Tuning an antibody against an SCP2 domain-containing protein

An arginine sits on a helix near the start of this SCP2 domain-containing protein, offering a binder both a positive charge and a long stem to lean against. The site around it spans that helix, a strand and the adjoining loops.

The target sequence: MVMSKRDWAIRFAEASDGDRTIGAMARYFTCTYLWDMGTAKVIIRMIDGKVSEINIDPAPMDAYDFALRAGPATWREFAKPIPEPMYHGIWSASFRRDLKLEGNLLVLMQNLRNFTVQFELLRKVGVPV

The starting antibody Fv: VH: QVQLQESGPGLVKPSETLSLTCTVSGFSYSGHEDHWVRQAPGKGLEWLGVIIGRRIRSYNTPFTSRLTISVDTSKNQFSLKLSSVTAADTAVYYCARDPDGLISHWGQGTLVTVSS VL: EIVLTQSPDFQSVTPKEKVTITCRASQSVGTKLHWYQQKPDQSPKLLIKHASELLSGIPSRFSGSGSGTDFTLTINSLEAEDAATYYCQQYFGDTFTFGQGTKLEIK

In silico complex, binder last:
Amino acid sequence: MVMSKRDWAIRFAEASDGDRTIGAMARYFTCTYLWDMGTAKVIIRMIDGKVSEINIDPAPMDAYDFALRAGPATWREFAKPIPEPMYHGIWSASFRRDLKLEGNLLVLMQNLRNFTVQFELLRKVGVPV
Amino acid sequence: QVQLQESGPGLVKPSETLSLTCTVSGFSYSGHEDHWVRQAPGKGLEWLGVIIGRRIRSYNTPFTSRLTISVDTSKNQFSLKLSSVTAADTAVYYCARDPDGLISHWGQGTLVTVSS
Amino acid sequence: EIVLTQSPDFQSVTPKEKVTITCRASQSVGTKLHWYQQKPDQSPKLLIKHASELLSGIPSRFSGSGSGTDFTLTINSLEAEDAATYYCQQYFGDTFTFGQGTKLEIK
Repeated sequence: MVMSKRDWAIRFAEASDGDRTIGAMARYFTCTYLWDMGTAKVIIRMIDGKVSEINIDPAPMDAYDFALRAGPATWREFAKPIPEPMYHGIWSASFRRDLKLEGNLLVLMQNLRNFTVQFELLRKVGVPV
Repeated sequence: QVQLQESGPGLVKPSETLSLTCTVSGFSYSGHEDHWVRQAPGKGLEWLGVIIGRRIRSYNTPFTSRLTISVDTSKNQFSLKLSSVTAADTAVYYCARDPDGLISHWGQGTLVTVSS
Repeated sequence: EIVLTQSPDFQSVTPKEKVTITCRASQSVGTKLHWYQQKPDQSPKLLIKHASELLSGIPSRFSGSGSGTDFTLTINSLEAEDAATYYCQQYFGDTFTFGQGTKLEIK
């Protein structure tokens, strides 16, 4: 049974807010991004390292700084406790081939460590796909 | 016990923003889900949206571009803003709370009329 | 979007009779379906949660059944105070939806 976006968003926000690595580097981790997992799309707003808002039903014209897009199978593989080597890190050469980055990528690069931690939380909380 | 009460203007002009506030008493937990539901005169219930844990939002598809639900934790309130209203938005607006995945606590409703 | 279609839209019923209201979902919602009663000029009242679980304080003449796409609310011996509009509501998806309602009147 696939976890709903609603249940996932609750778990993700709690995990992100409680992560000590993100907390230590929270200054300037302020942005809004679209997380497109194919069959699930959410917009997440971060303010000073905390999840300020999650919109689990974004409209096509809703604003965000950048988007990251990949299909459901890619995210399911990344989220495994022990993924295939090609999916070990979100920035690996193989995963970058499957992941499409769009928009203001300077925001992403300025907070790369925090985003890396945040995406690896999927291994703790699961995926909504 | 838990009581919800809607407040706001009962008359709104077309093209303006409908703004309502729900004041919640008798609750202290922040993990609850707070909903807005409306009912046009003589019509059925229409779910508008929810705010979960004060920050997670889900809106009914027709309203995603016009609807904002927000929270003021210092006042134990949550609010509805619906932009660009027309006569079709005339309805009784209910706030409601979902403590256990059930929309079981409802305000008494407030009629909002959209008219010149 | 998960659409809930109720049947009938309206029914006039004699007291003491059995009343059956159906709710059909456009896709499976498992047992994530609730039933509400709304009397004129009142807020809705939750009757049955999770398709079949009667809330405390609701008369035992009310019952619910079904799973997947087909759900039924039954009133086994209708009483005058049961005149109301009844709504099903699903919470399986990321959005909640209500059925269009079934109005019961007493003859």

Antibody residues are marked HC (heavy chain) or LC (light chain) and numbered sequentially along each chain, while unmarked residues belong to the target. All structures are predicted, and each outcome comes from comparing modelled interfaces, with nothing measured.

At the outset, the arginine, R6, forms a salt bridge with HC E33. HC I52 and HC I56 rest against the helix, while HC R55 and HC R57 pair their backbones with the target's strand. LC D94 holds K5.

The first candidate changes LC D to E at position 94, and predicted binding stays about level. Aspartate has a salt bridge with K5 and a hydrogen bond to its backbone, whereas the longer glutamate only lies against it. A new contact between HC I56 and the target's I56 may compensate. The starting design stays.

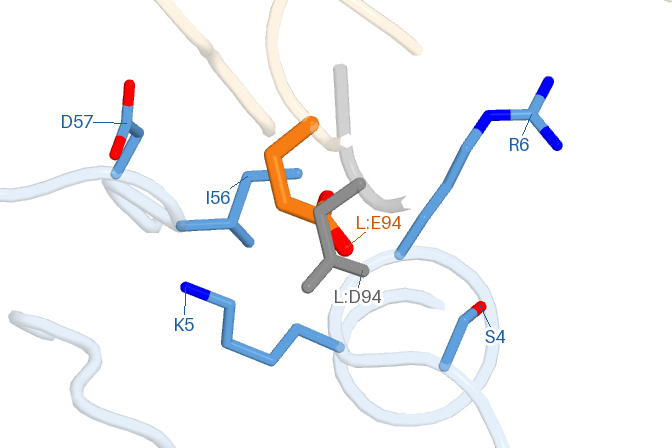
LC D to E at position 94, with the old side chain gray, the new one orange, and target residues including K5 and R6 blue. The close-ups each come from a single predicted structure, whose polar contacts are dashed; the description keeps to bonds found in a majority of the models.

Next come two HC changes, S to T at position 28 and G to K at position 31, which together are predicted to boost binding. Position 28 makes no lasting contact either way, but the new lysine forms a salt bridge with E14. That is the likelier cause, though neither change is tested alone. This becomes the best design so far.

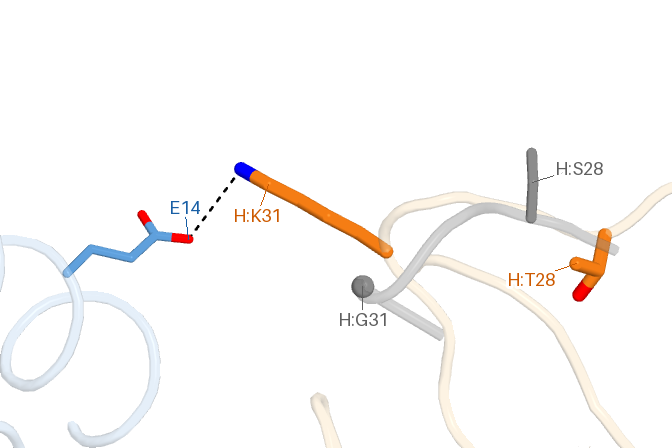
HC G to K at position 31 and S to T at position 28, with target E14.

Pairing HC R to G at position 55 with LC K to L at position 32 makes the modelled interaction weaker. Glycine keeps the backbone pairing with I54 but loses arginine's salt bridge to D17 and its hydrogen bond to the V51 backbone. The LC change removes a salt bridge to D7. Either loss could matter, and both changes are dropped.

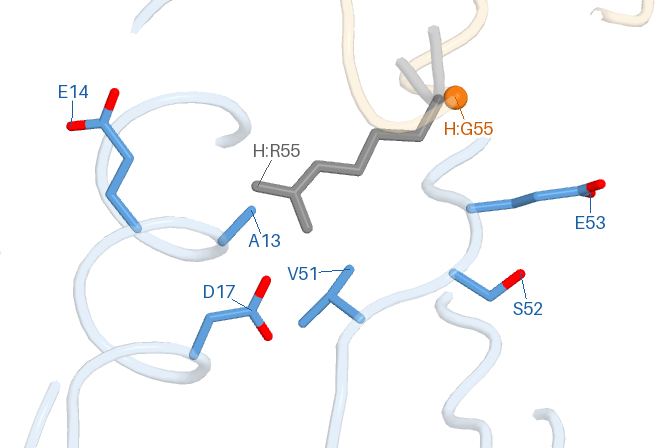
HC R to G at position 55, near target D17 and V51.

A candidate with HC R to Y at position 55 and HC R to M at position 57 scores far below the best design so far. The arginines pair with D17 and E53, and neutral replacements cannot supply those salt bridges. That may explain the fall, but the candidate cannot be placed reliably on the target, so its contacts are unknown.

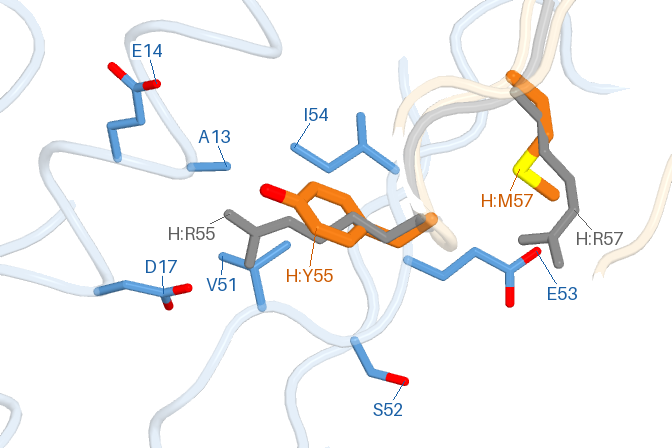
HC R to Y at position 55 and R to M at position 57, with target D17, E53 and I54.

Changing HC E to A at position 33 is predicted to boost binding. The salt bridge to R6 disappears, and alanine makes no stable contact in its place. Meanwhile LC D94 trades its K5 salt bridge for a hydrogen bond to the R6 backbone. These contacts do not clearly explain the gain, but the alanine is carried forward.

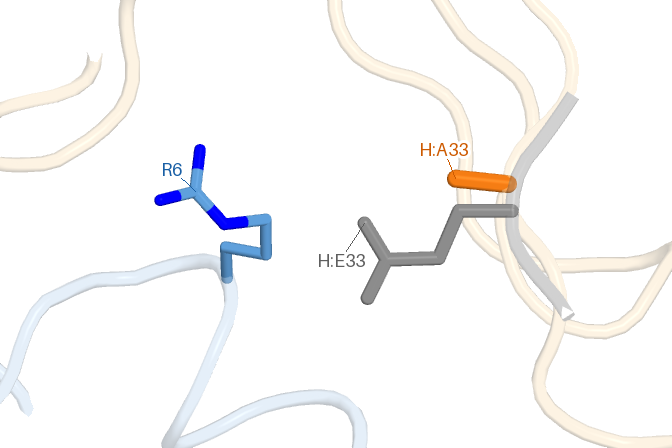
HC E to A at position 33, beside target R6.

With HC I to Y at position 56, the antibody is predicted to bind far more weakly. Isoleucine nestles against A9 and I10 on the helix. The tyrosine version has no trustworthy bound structure, perhaps because its ring is too bulky for that space.

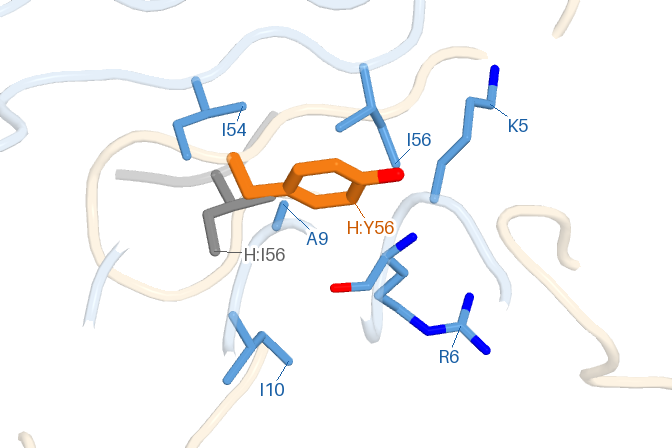
HC I to Y at position 56, overlaid on the earlier design's pose, with target A9, I10 and I54.

Going smaller, HC I to A at position 56 is predicted to diminish binding. Alanine loses I10 and only grazes the target's A9, I54 and I56, and new contacts elsewhere do not make up the difference. Together with the tyrosine result, this suggests a space suited to a medium-sized hydrophobic side chain. Isoleucine stays.

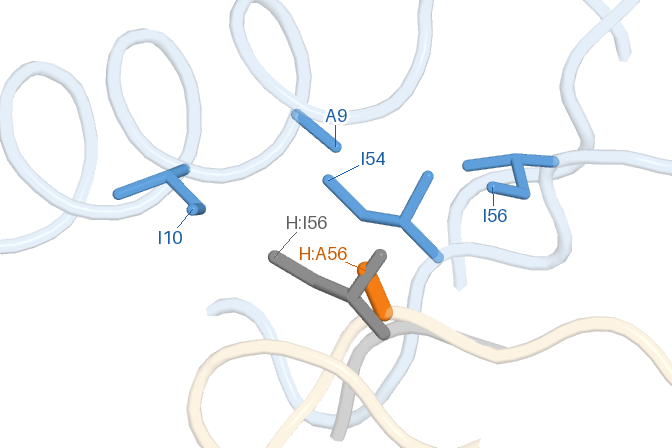
HC I to A at position 56, among target A9, I10, I54 and I56.

The next candidate, LC F to Y at position 92, scores about the same as the best design so far. Either ring merely brushes M1, so the added hydroxyl seems to have little to act on. Phenylalanine is retained.

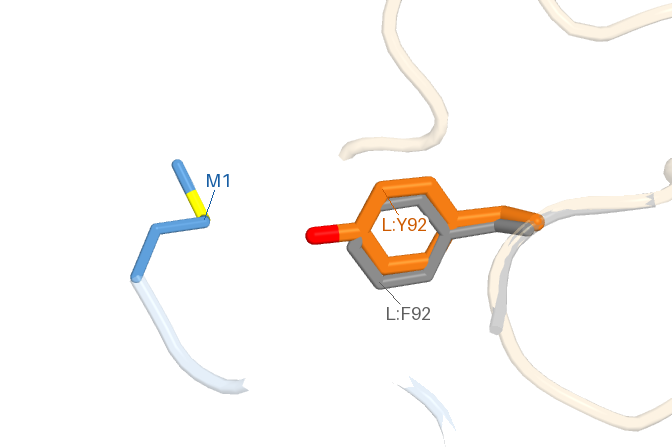
LC F to Y at position 92, with target M1.

When LC D to L at position 94 joins LC F to W at position 96, the modelled interaction gets much weaker. The aspartate hydrogen-bonds to the backbone of K5 and R6, and the phenylalanine lies against R6. Leucine's side chain cannot make such bonds, and tryptophan may crowd the arginine, but no dependable arrangement emerges to check either idea. Neither is kept.

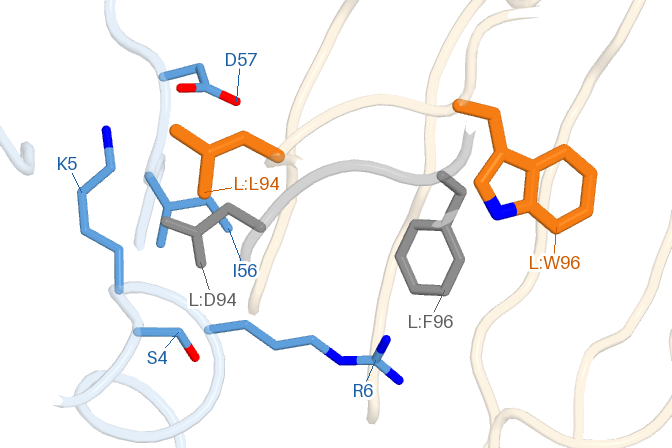
LC D to L at position 94 and F to W at position 96, with target S4, K5 and R6.

Combining HC Y to V at position 59 with LC D to G at position 94 scores far below the best design so far. HC position 59 loses its backbone hydrogen bond to D57, and the glycine gives up the hold on S4, K5 and R6. Aspartate suits the exposed backbone NH groups at the start of a helix, so its removal plausibly contributes, though the two effects cannot be separated.

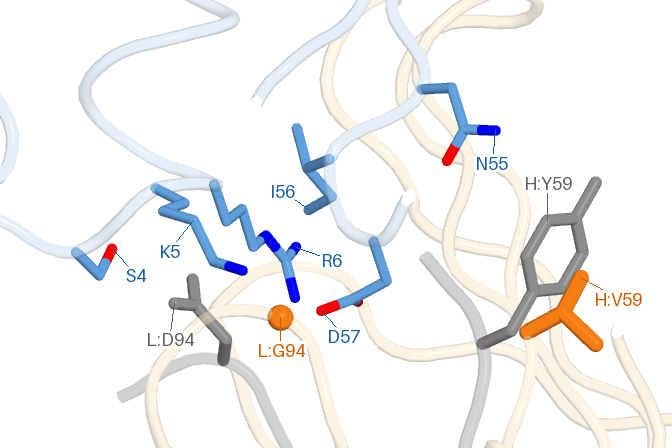
LC D to G at position 94 and HC Y to V at position 59, with target K5, R6 and D57.

Another candidate carries HC R to K at position 55 and HC Y to E at position 59, and is predicted to bind much more weakly. The contacts do not show why: lysine preserves the bonds to D17, V51 and I54, and glutamate keeps the backbone bond to D57. Repulsion between the glutamate and the acidic D57 is one possibility. The pair is discarded.

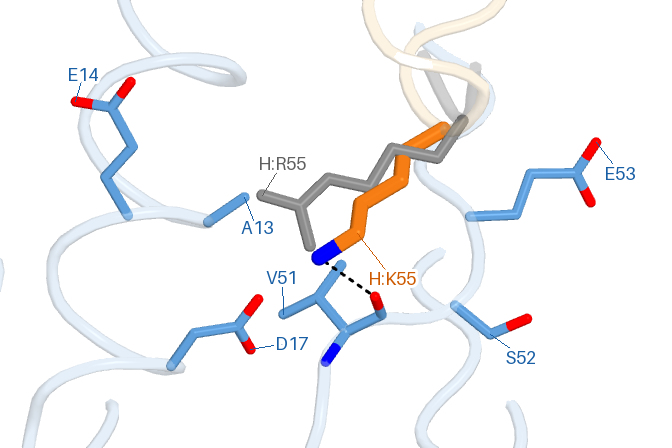
HC R to K at position 55, near target D17, V51 and S52.

With HC R to L at position 57 and LC L to M at position 55, the modelled interaction gets stronger. HC L57 gives up the salt bridge to E53 but lies against both E53 and N55, with its backbone pairing intact. HC Y59 also gains contact with N55. LC position 55 has no persistent contact before or after, so better packing along the strand is the likelier explanation. Both changes are kept.

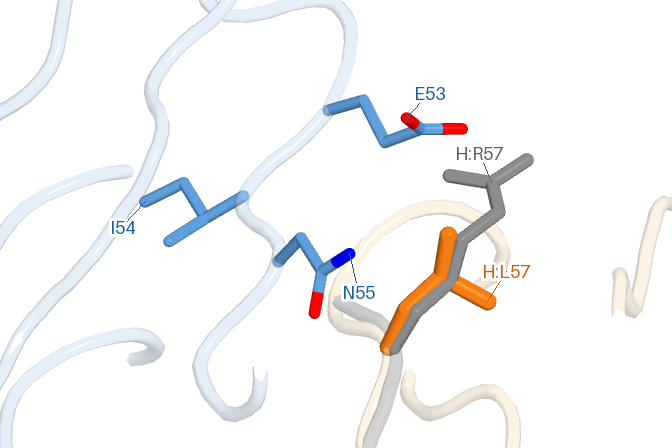
HC R to L at position 57, along target E53, I54 and N55.

Changing HC A to E at position 33 along with HC G to H at position 53 scores above the best design so far, and both are adopted. Glutamate restores the R6 salt bridge, and histidine reaches I10, which glycine did not. Since removing this glutamate helped earlier, the histidine may supply the gain or alter the glutamate's surroundings, but it is never tested alone.

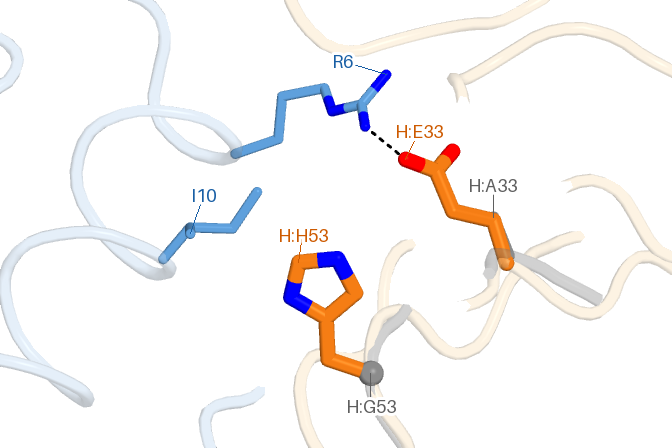
HC A to E at position 33 and G to H at position 53, with target R6 and I10.

Together, HC R to G at position 55 and HC Y to E at position 59 are predicted to diminish binding sharply. Glycine removes a side chain that touches A13 and V51 and bridges to D17, while glutamate again puts an acid at a position bonded to D57. No convincing complex results, so these remain possible causes, and neither change stays.

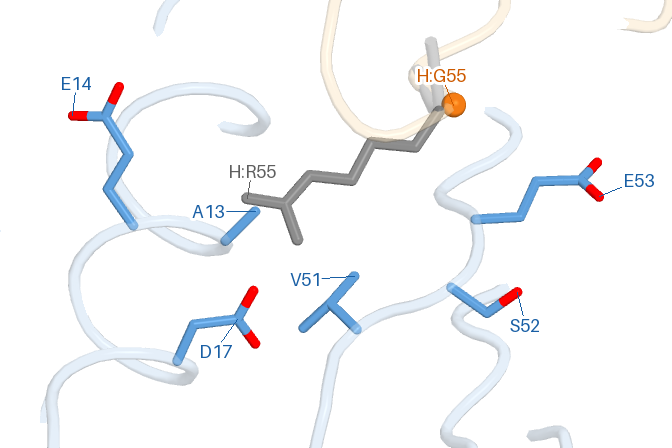
HC R to G at position 55, with target A13, D17 and V51.

The best design overall carries HC T28, HC K31, HC H53, HC L57 and LC M55, with HC E33 back as it began. It is predicted to bind far more tightly than the start, through a confidently modelled interface.

Its sequence: VH: QVQLQESGPGLVKPSETLSLTCTVSGFTYSKHEDHWVRQAPGKGLEWLGVIIHRRILSYNTPFTSRLTISVDTSKNQFSLKLSSVTAADTAVYYCARDPDGLISHWGQGTLVTVSS VL: EIVLTQSPDFQSVTPKEKVTITCRASQSVGTKLHWYQQKPDQSPKLLIKHASELMSGIPSRFSGSGSGTDFTLTINSLEAEDAATYYCQQYFGDTFTFGQGTKLEIK

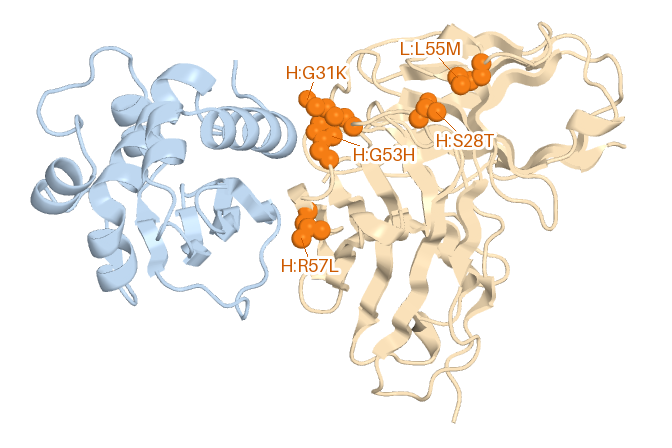
The final complex, with the target pale blue, the binder pale orange, and side chains that differ from the start as orange spheres.

For this target, the predictions favor an HC loop that pairs its backbone with the strand while covering the helix. That means a medium-sized hydrophobic residue at HC position 56, with HC I52 and HC H53 also against I10. HC position 57 needs no charge, as leucine serves well there. Around this core, they favor HC R55 facing D17, HC K31 facing E14, and an acidic residue at LC position 94 by the start of the helix. A salt bridge to R6 appears optional.

The predictions argue against tyrosine or alanine at HC position 56. Replacing HC R55 or HC Y59, or removing the acid at LC position 94, also looks risky, although that evidence comes entirely from paired changes.